Scientist: How does a small helical binder grip a helical surface where leucines, methionines and a phenylalanine lie among charged and polar side chains? The target is the flagellar protein FliJ from Planctomycetota, possibly just one domain of it, and the binder is a 64-residue minibinder.

Target sequence: MKRFVWRLQRVLDVKTKQEQIKRIELFRLTETLAGKRSELRMRQRTMQDMLERIAQDASPRRLMAQEFFLRQAATNDEQMRRLRDQIAELGRRQKQMTAELLTLRRFKEGLERLRTQARERFIYEQEKLEQKDMDERATMTFARAESAKEHETVSEARDIGRKGFDRECCQ

Starting binder: SKYGELAAYWRSKTLRTIRRARRARGVDPDAYRRLVRKARIYWKLYLYAYRLELEEEAEEADDD

Predicted starting complex, target first:
Amino acid sequence: MKRFVWRLQRVLDVKTKQEQIKRIELFRLTETLAGKRSELRMRQRTMQDMLERIAQDASPRRLMAQEFFLRQAATNDEQMRRLRDQIAELGRRQKQMTAELLTLRRFKEGLERLRTQARERFIYEQEKLEQKDMDERATMTFARAESAKEHETVSEARDIGRKGFDRECCQ
Amino acid sequence: SKYGELAAYWRSKTLRTIRRARRARGVDPDAYRRLVRKARIYWKLYLYAYRLELEEEAEEADDD
């Protein structure tokens, strides 16, 4: 029984590896993006918590808390703005990489469907050849039984091919 | 932005007023009381501008 060998297997292997690499890159990008979003939320929560404590504080310590908040606010607002810009850029890159991954996946899946069709065709042709071989063996068994009575042998037909055929016009 | 400039103005004014109030504490009770009242007013104006700036930045971030 012959093995199935598919001409495009190397292309499928390359696309499979490309898909795996892109998945890893997308995962790392997604992790980085989640970290940036978490940092932004933490900074927002910290500033809000300070404002809530200040609003509840009736003591003279309120002035110190207000001063501390105001001294931190300019730097923290700049850092939050920087984080928002980074999140927007990484988000655009994530969308692009997701689209590229889906394209690779669709191409890979297309190749897999072609391989399935080729395998099915190969199996059909192998079954057809096995049936022909069984029919020829039955015919040869019958022909030997008949030949033992008649002392004749079956003539063998050979493929006739013309190499170097010249399509030159004889004029 | 407009709100950012306004917040920076009231931040500076609130900070200066708080520092003046702290220097007056224990030295000039009448000045301390006046400066604390002014700092409260300036703080509220700062918070108003600060929160409007945060809302504006959040809207810009969501407009993708």

Colleague: It has to cover the nonpolar patches while accommodating the charges beside them. All structures and effects here are computed, not measured by experiment. Each variant is compared with the parent sequence, meaning the best design so far.

Scientist: I'm worried Y50->F with E57->Q might wreck binding. Should I be?

Colleague: No, predicted binding is about the same, so the parent stays. In the binder's second helix, Y50 rests on target F69 and E57 forms a salt bridge with target R84. The variant docks differently, with neither replacement in steady contact, so the tie says little about those interactions.

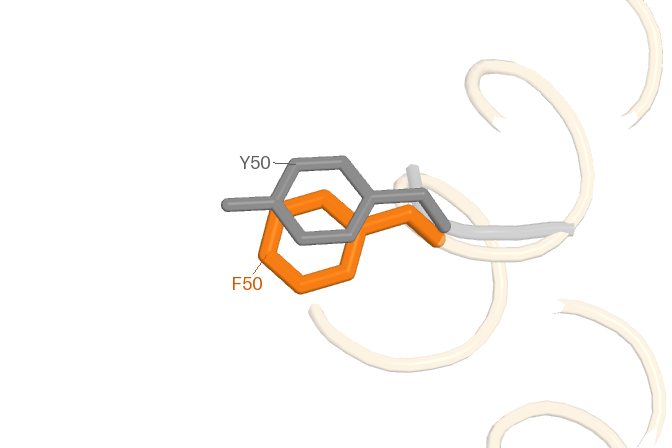
Y50->F, with the old side chain gray and the new one orange; target residues would be blue, but none is close enough to draw. In every panel, a dashed line is a polar contact in that particular model; a bond that most other predictions lack is treated as absent in the text.

Scientist: What's the binding verdict on R11->K, I18->F and R25->M?

Colleague: Unfavorable: much weaker predicted binding. In the parent's first helix, R11 hydrogen-bonds to the backbone of target L70 and I18 fits against target L63 and Q66, while loop residue R25 touches target P60. The variant has no reliable placement. A bulky phenylalanine may crowd the interface, but no mutation is isolated.

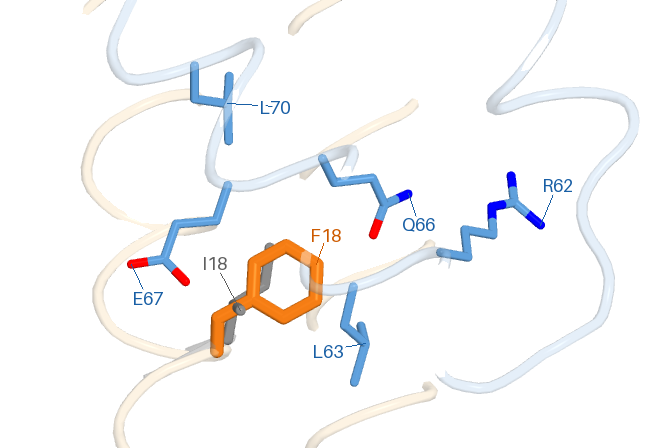
I18->F laid onto the parent's pose, near target L63, Q66, E67 and L70.

Scientist: Might W43->K with Y46->I make this a weaker binder?

Colleague: Yes, weaker in the prediction. Binder W43 lies against target L51, I54, Q66, F69 and L70, and binder Y46 also covers F69 and L70. The variant sits differently, with neither new residue engaged. A charged lysine and a smaller isoleucine probably replace those broad rings poorly.

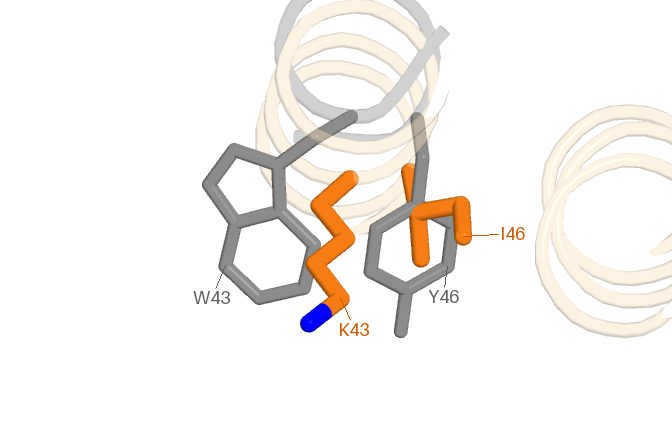
W43->K and Y46->I, with no target residue close enough to draw.

Scientist: Is R11->W with D64->F worth synthesizing if I want tighter binding?

Colleague: Probably not; predicted binding looks unchanged. The pose changes, and binder position 11 loses its hold on target L70. The binder's terminal position 64 has no steady partner before or after, so neither new ring finds a surface to cover.

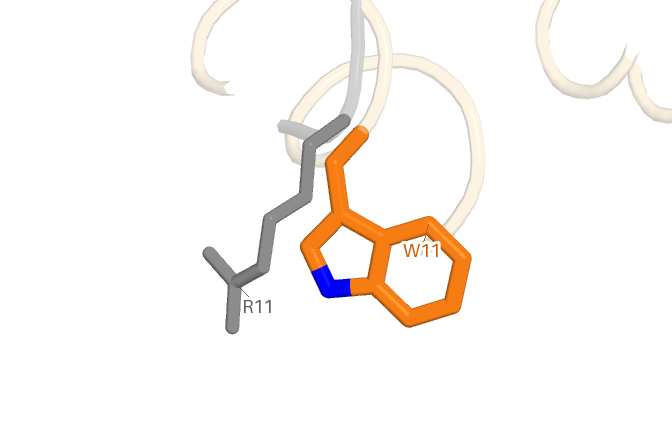
R11->W, with no target residue close enough to draw.

Scientist: Sort the variant with K13->Q, L52->K and E53->Y into a bin: stronger, weaker or no change.

Colleague: Weaker, as modelled. Binder positions 13 and 52 stay off the target. Binder E53 sits near the like-charged target D77, whereas the tyrosine packs against and hydrogen-bonds to target R84. That looks helpful, but binder R19 loses its salt bridge to target E67, and binder I18 leaves target Q66. The responsible mutation is unclear.

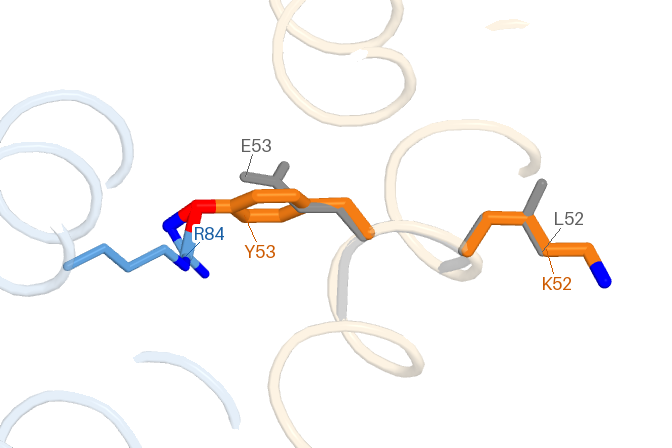
E53->Y and L52->K, with target R84.

Scientist: Could you tell me whether W43->E, R51->L and E57->D together improve or spoil binding?

Colleague: They are predicted to spoil it badly, leaving no credible pose. Binder R51 has no steady contact to lose, and aspartate shortens the acid that reaches target R84. My main suspect is the charge replacing binder W43 on a mostly nonpolar patch, which would fit the earlier lysine result.

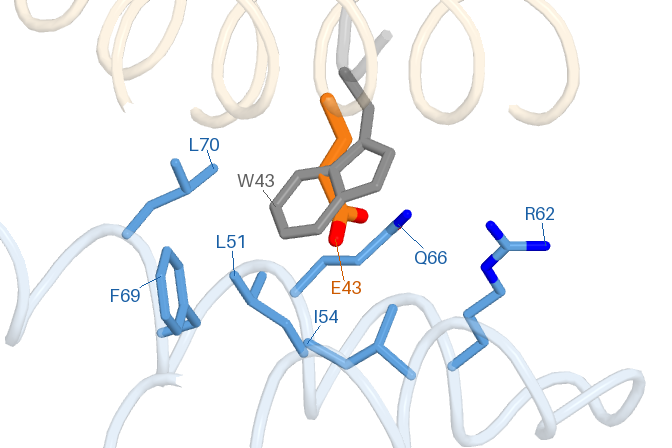
W43->E laid onto the parent's pose, near target L51, I54, F69 and L70.

Scientist: Should I worry about R22->E, Y46->K and E53->K?

Colleague: Yes, binding is predicted to worsen. Binder R22 pairs with target E67, so reversing its charge invites repulsion, and binder position 46 loses its ring over target F69 and L70. Lysine at 53 could in principle pair with target D77, but the binder docks elsewhere and none of the new residues makes steady contact.

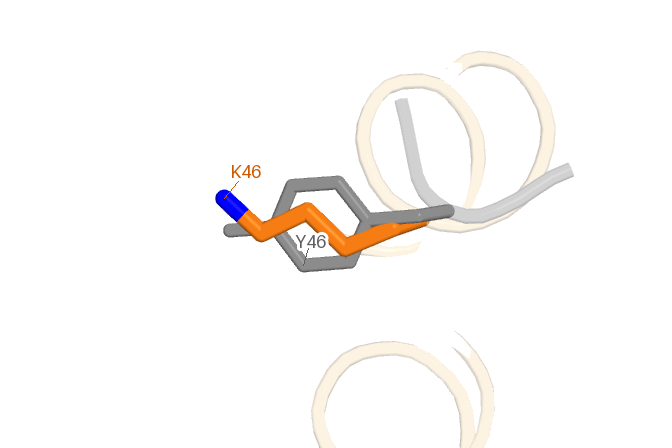
Y46->K, with no target residue close enough to draw.

Scientist: What's the verdict on E57->V with A61->I?

Colleague: Favorable: stronger predicted binding, making this the parent sequence. Binder V57 gives up the salt bridge with target R84 but packs against target L40, Q44, M80 and R84. Binder A61 only grazes R84, whereas isoleucine reaches target L40 and R41. Branched hydrocarbons plausibly suit these nonpolar side chains and the arginines' carbon stems. The pose shifts too, bringing binder V36 onto target L63 and binder Y50 onto target M47, while binder R11 loses its hydrogen bond and R19 its salt bridge.

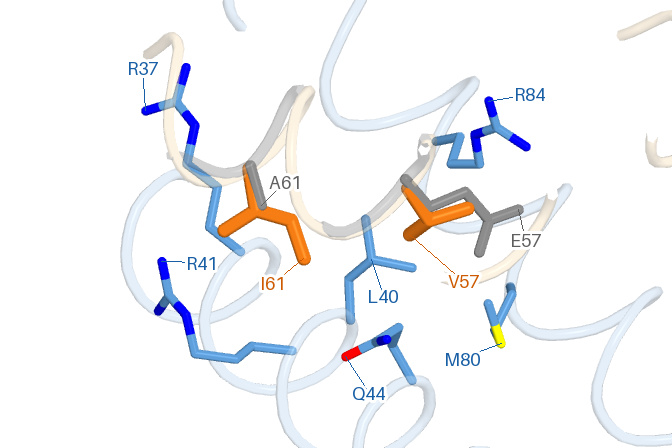
E57->V and A61->I, with target L40, R41, Q44, M80 and R84.

Scientist: I wonder whether Y50->D, E60->K and I61->V make a weaker binder.

Colleague: Yes, far weaker by prediction. Binder Y50 now lies across target M47, L51 and F69 and hydrogen-bonds to target D77. Aspartate would remove that ring and set acid against acid. Lysine cannot keep binder E60's salt bridge to target R84, and valine trims binder I61. The pose changes, and all these positions disengage.

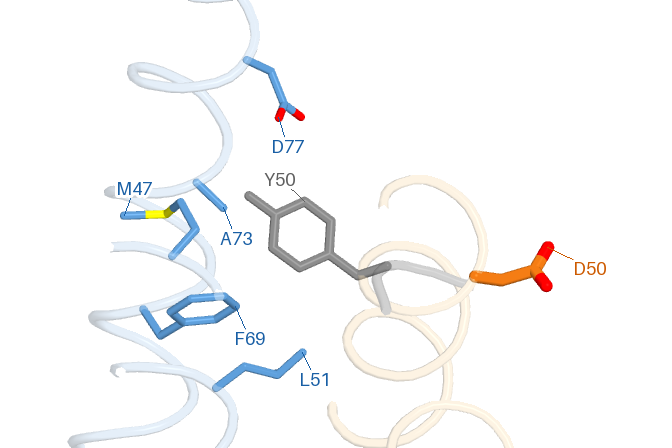
Y50->D, with target M47, L51, F69, A73 and D77.

Scientist: Would R51->N with E53->D be worth making for tighter binding?

Colleague: No, it is expected to bind much worse. In this parent, binder R51 leans on target L51 and binder E53 forms a salt bridge with target R84. Asparagine merely brushes target Q48, and aspartate has no steady partner, suggesting that both are too short. Nearby, binder L54 also loses target M47 and Q48.

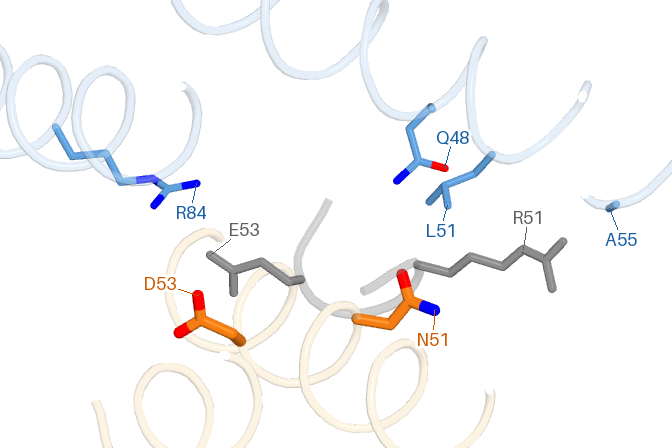
R51->N and E53->D, with target Q48, L51, A55 and R84.

Scientist: Which bin takes V57->I with E60->D: stronger, weaker or no change?

Colleague: No predicted change, so the parent stays. Binder I57 covers the same target residues as valine, and binder D60 still pairs with target R84, although binder E53 no longer does. These conservative mutations largely preserve the local chemistry.

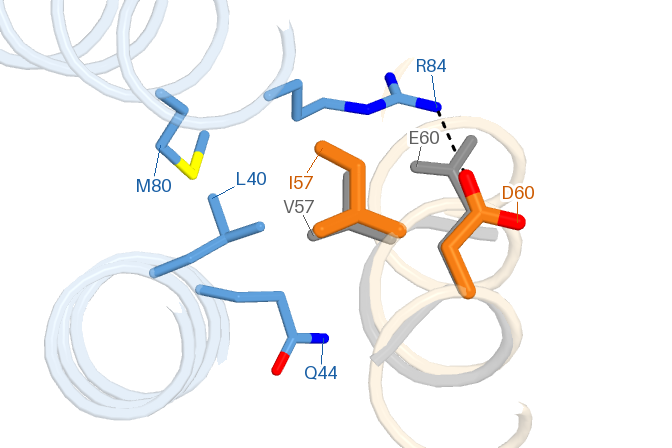
V57->I and E60->D, with target L40, Q44, M80 and R84.

Scientist: Does R40->D with I61->D tend to improve or spoil binding?

Colleague: It spoils it, according to the prediction. Binder D40 turns a like-charge encounter with target R62 into a salt bridge, and binder D61 pairs with target R84. But the isoleucine's packing on target L40 and R41 disappears, and the shifted pose takes binder Y50 off target M47. The new charge pairs apparently cannot repay the lost packing.

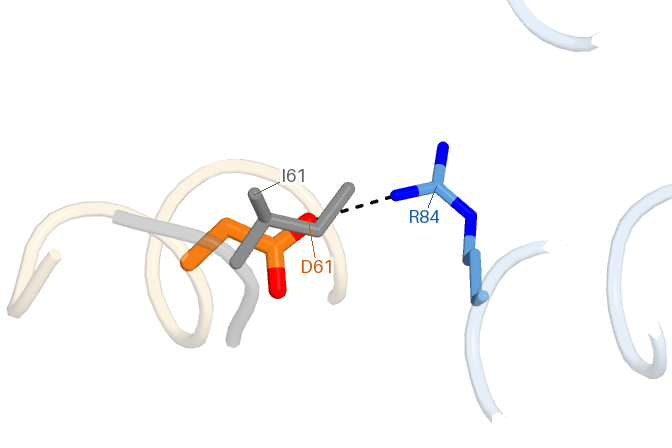
I61->D, with target R84.

Scientist: Could R11->N, R22->H and E60->H wreck binding?

Colleague: No, they seem to leave predicted binding alone, and the parent stays. Binder N11 drops arginine's contact with target A74 but still touches target L70 and hydrogen-bonds to its backbone. Binder H22 holds target E67 through a hydrogen bond in place of a salt bridge. Binder H60 loses target R84, while binder R19 regains E67, so gains may offset losses.

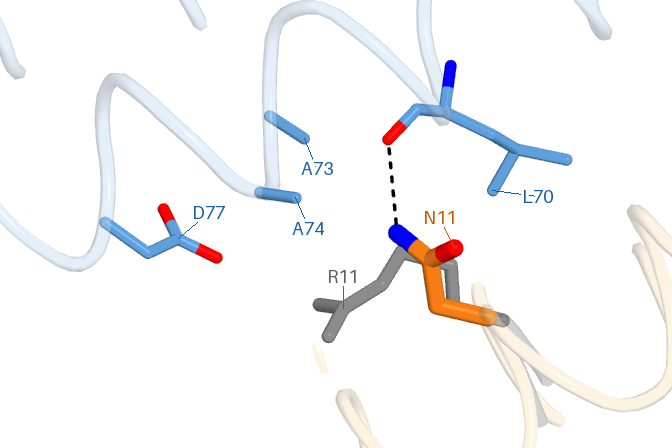
R11->N, with target L70, A73, A74 and D77.

Scientist: And the verdict on R11->Y, Y50->H and E53->D?

Colleague: Unfavorable: much weaker predicted binding. The binder docks differently, and these positions lose their respective contacts with target L70, the patch around target F69, and target R84. Smaller, more polar histidine may cover that patch poorly, but E53->D also appears in an earlier large drop, so the blame is uncertain.

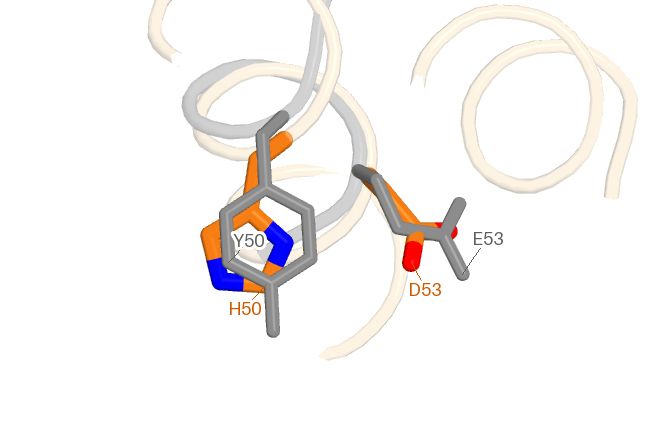
Y50->H and E53->D, with no target residue close enough to draw.

Scientist: Might T14->M, E53->Y and D64->Q make this a weaker binder?

Colleague: Not weaker; predicted to be stronger, in fact, and this becomes the parent sequence. Binder M14 keeps threonine's contact with target L70 and, being longer, reaches target Q66. Binder Y53 trades the salt bridge with target R84 for packing on target M80, which binder V57 leaves. Binder Q64 stays against target R37, with a hydrogen bond replacing a salt bridge. Broader packing may explain the gain, but E53->Y also occurs in an earlier losing variant, so context may matter.

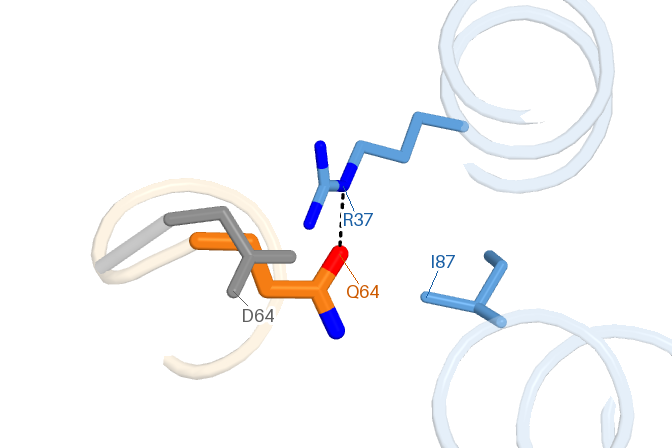
D64->Q, with target R37 and I87.

Scientist: Is R51->A with L54->V worth synthesizing for a tighter grip?

Colleague: No, it is predicted to bind worse. Alanine loses binder R51's contact with target L51. Binder L54 packs against target M47 and Q48, with a backbone hydrogen bond involving target Q44, whereas valine only skims Q44. Binder Y50 also leaves target M47 and A73. Shorter side chains seem to underfill the middle of the interface.

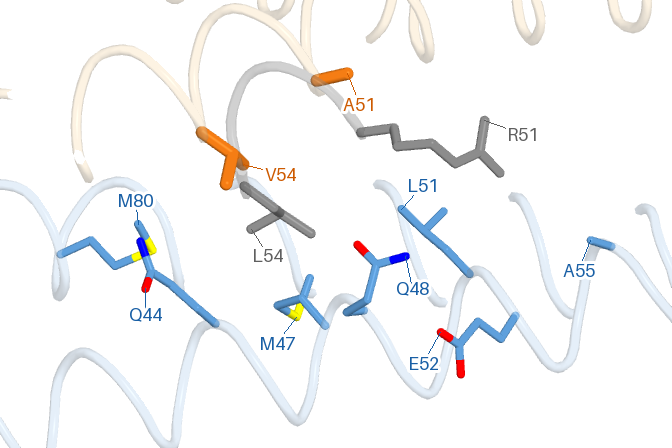
L54->V and R51->A, with target Q44, M47, Q48 and L51.

Scientist: Sort V57->I with I61->T: stronger, weaker or no change?

Colleague: No change in the prediction, so neither is kept. Binder I57 adds target M80 and R84 to valine's contacts. Binder T61 still rests on target L40 and R41 and adds a backbone hydrogen bond with R41. Threonine is branched like isoleucine, which may help it substitute here.

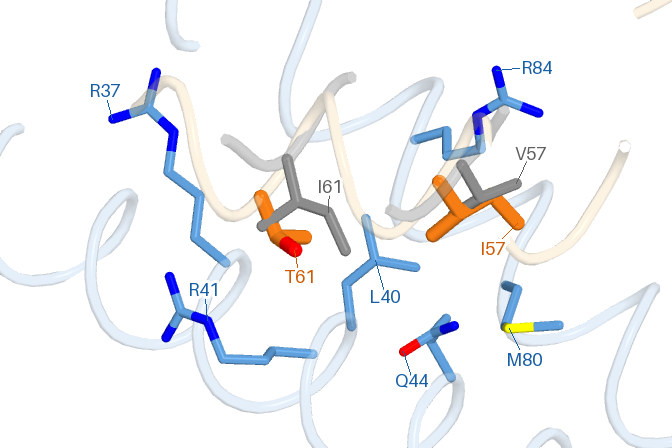
V57->I and I61->T, with target L40, R41, Q44, M80 and R84.

Scientist: Would you say R22->N with A39->L improves or spoils binding?

Colleague: Neither, as modelled, and the parent stays. Binder N22 gives up the salt bridge and scarcely reaches target E67. Binder L39 settles against target L63, which alanine only grazes, while binder M14 leaves target Q66. These changes may cancel.

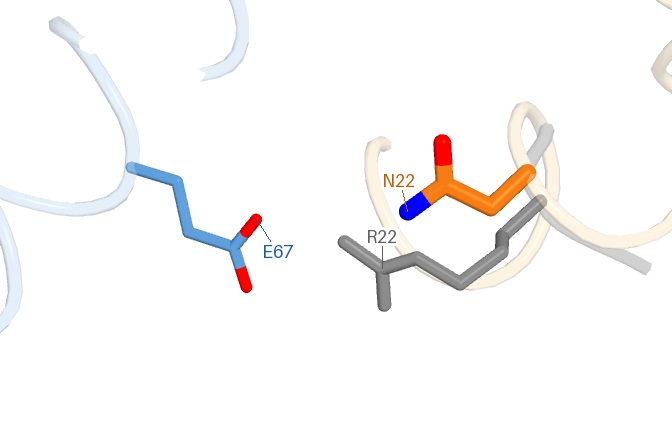
R22->N, with target E67.

Scientist: I'm worried about A39->L with A58->L. Should I be?

Colleague: No, predicted binding holds level, so the parent stays. Binder L39 again meets target L63, and binder L58 turns alanine's faint touch on target Q44 into packing. Binder M14 again loses target Q66. The contacts don't clearly explain why the added bulk brings no gain.

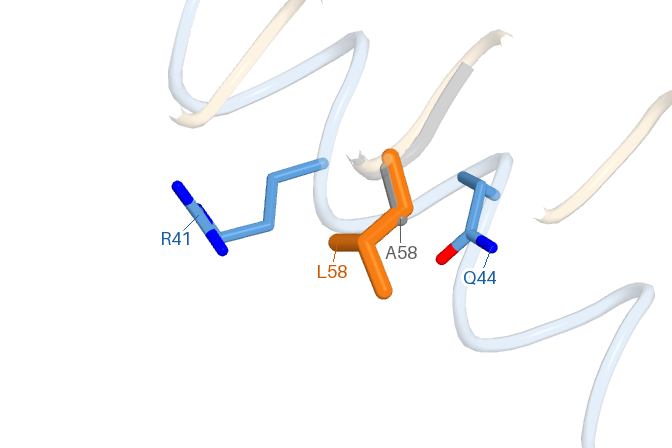
A58->L, with target R41 and Q44.

Scientist: Which design comes out best overall?

Colleague: The one carrying T14->M, E53->Y, E57->V, A61->I and D64->Q. Its interface is confidently modelled, and its predicted binding is far better than the starting binder's.

Final sequence: SKYGELAAYWRSKMLRTIRRARRARGVDPDAYRRLVRKARIYWKLYLYAYRLYLEEVAEEIDDQ

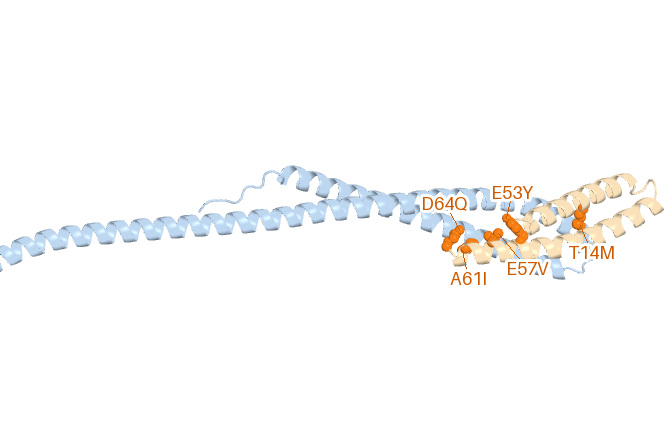
The final complex, with the target pale blue, the binder pale orange and side chains that differ from the start as orange spheres.

Scientist: So what does this target want from a binder?

Colleague: The predictions favor a long strip of packing, though grouped mutations make individual assignments tentative. At its center are binder aromatics W43, Y46 and Y50 around target F69 and L70, with the Y50 hydroxyl available to target D77. The binder's first helix flanks them with M14, L15 and I18. Along its second helix, the predictions favor long side chains at 51 and 54, tyrosine at 53 against target M80 in this pose, and uncharged, branched residues at 57 and 61 over target L40. Binder positions 11, 22 and 60 accept some polar substitutions, and glutamine at 64 fits target R37. The predictions argue against putting charges in place of the central aromatics, shortening the binder side chains at 51, 53 and 54, and giving up nonpolar packing to gain salt bridges.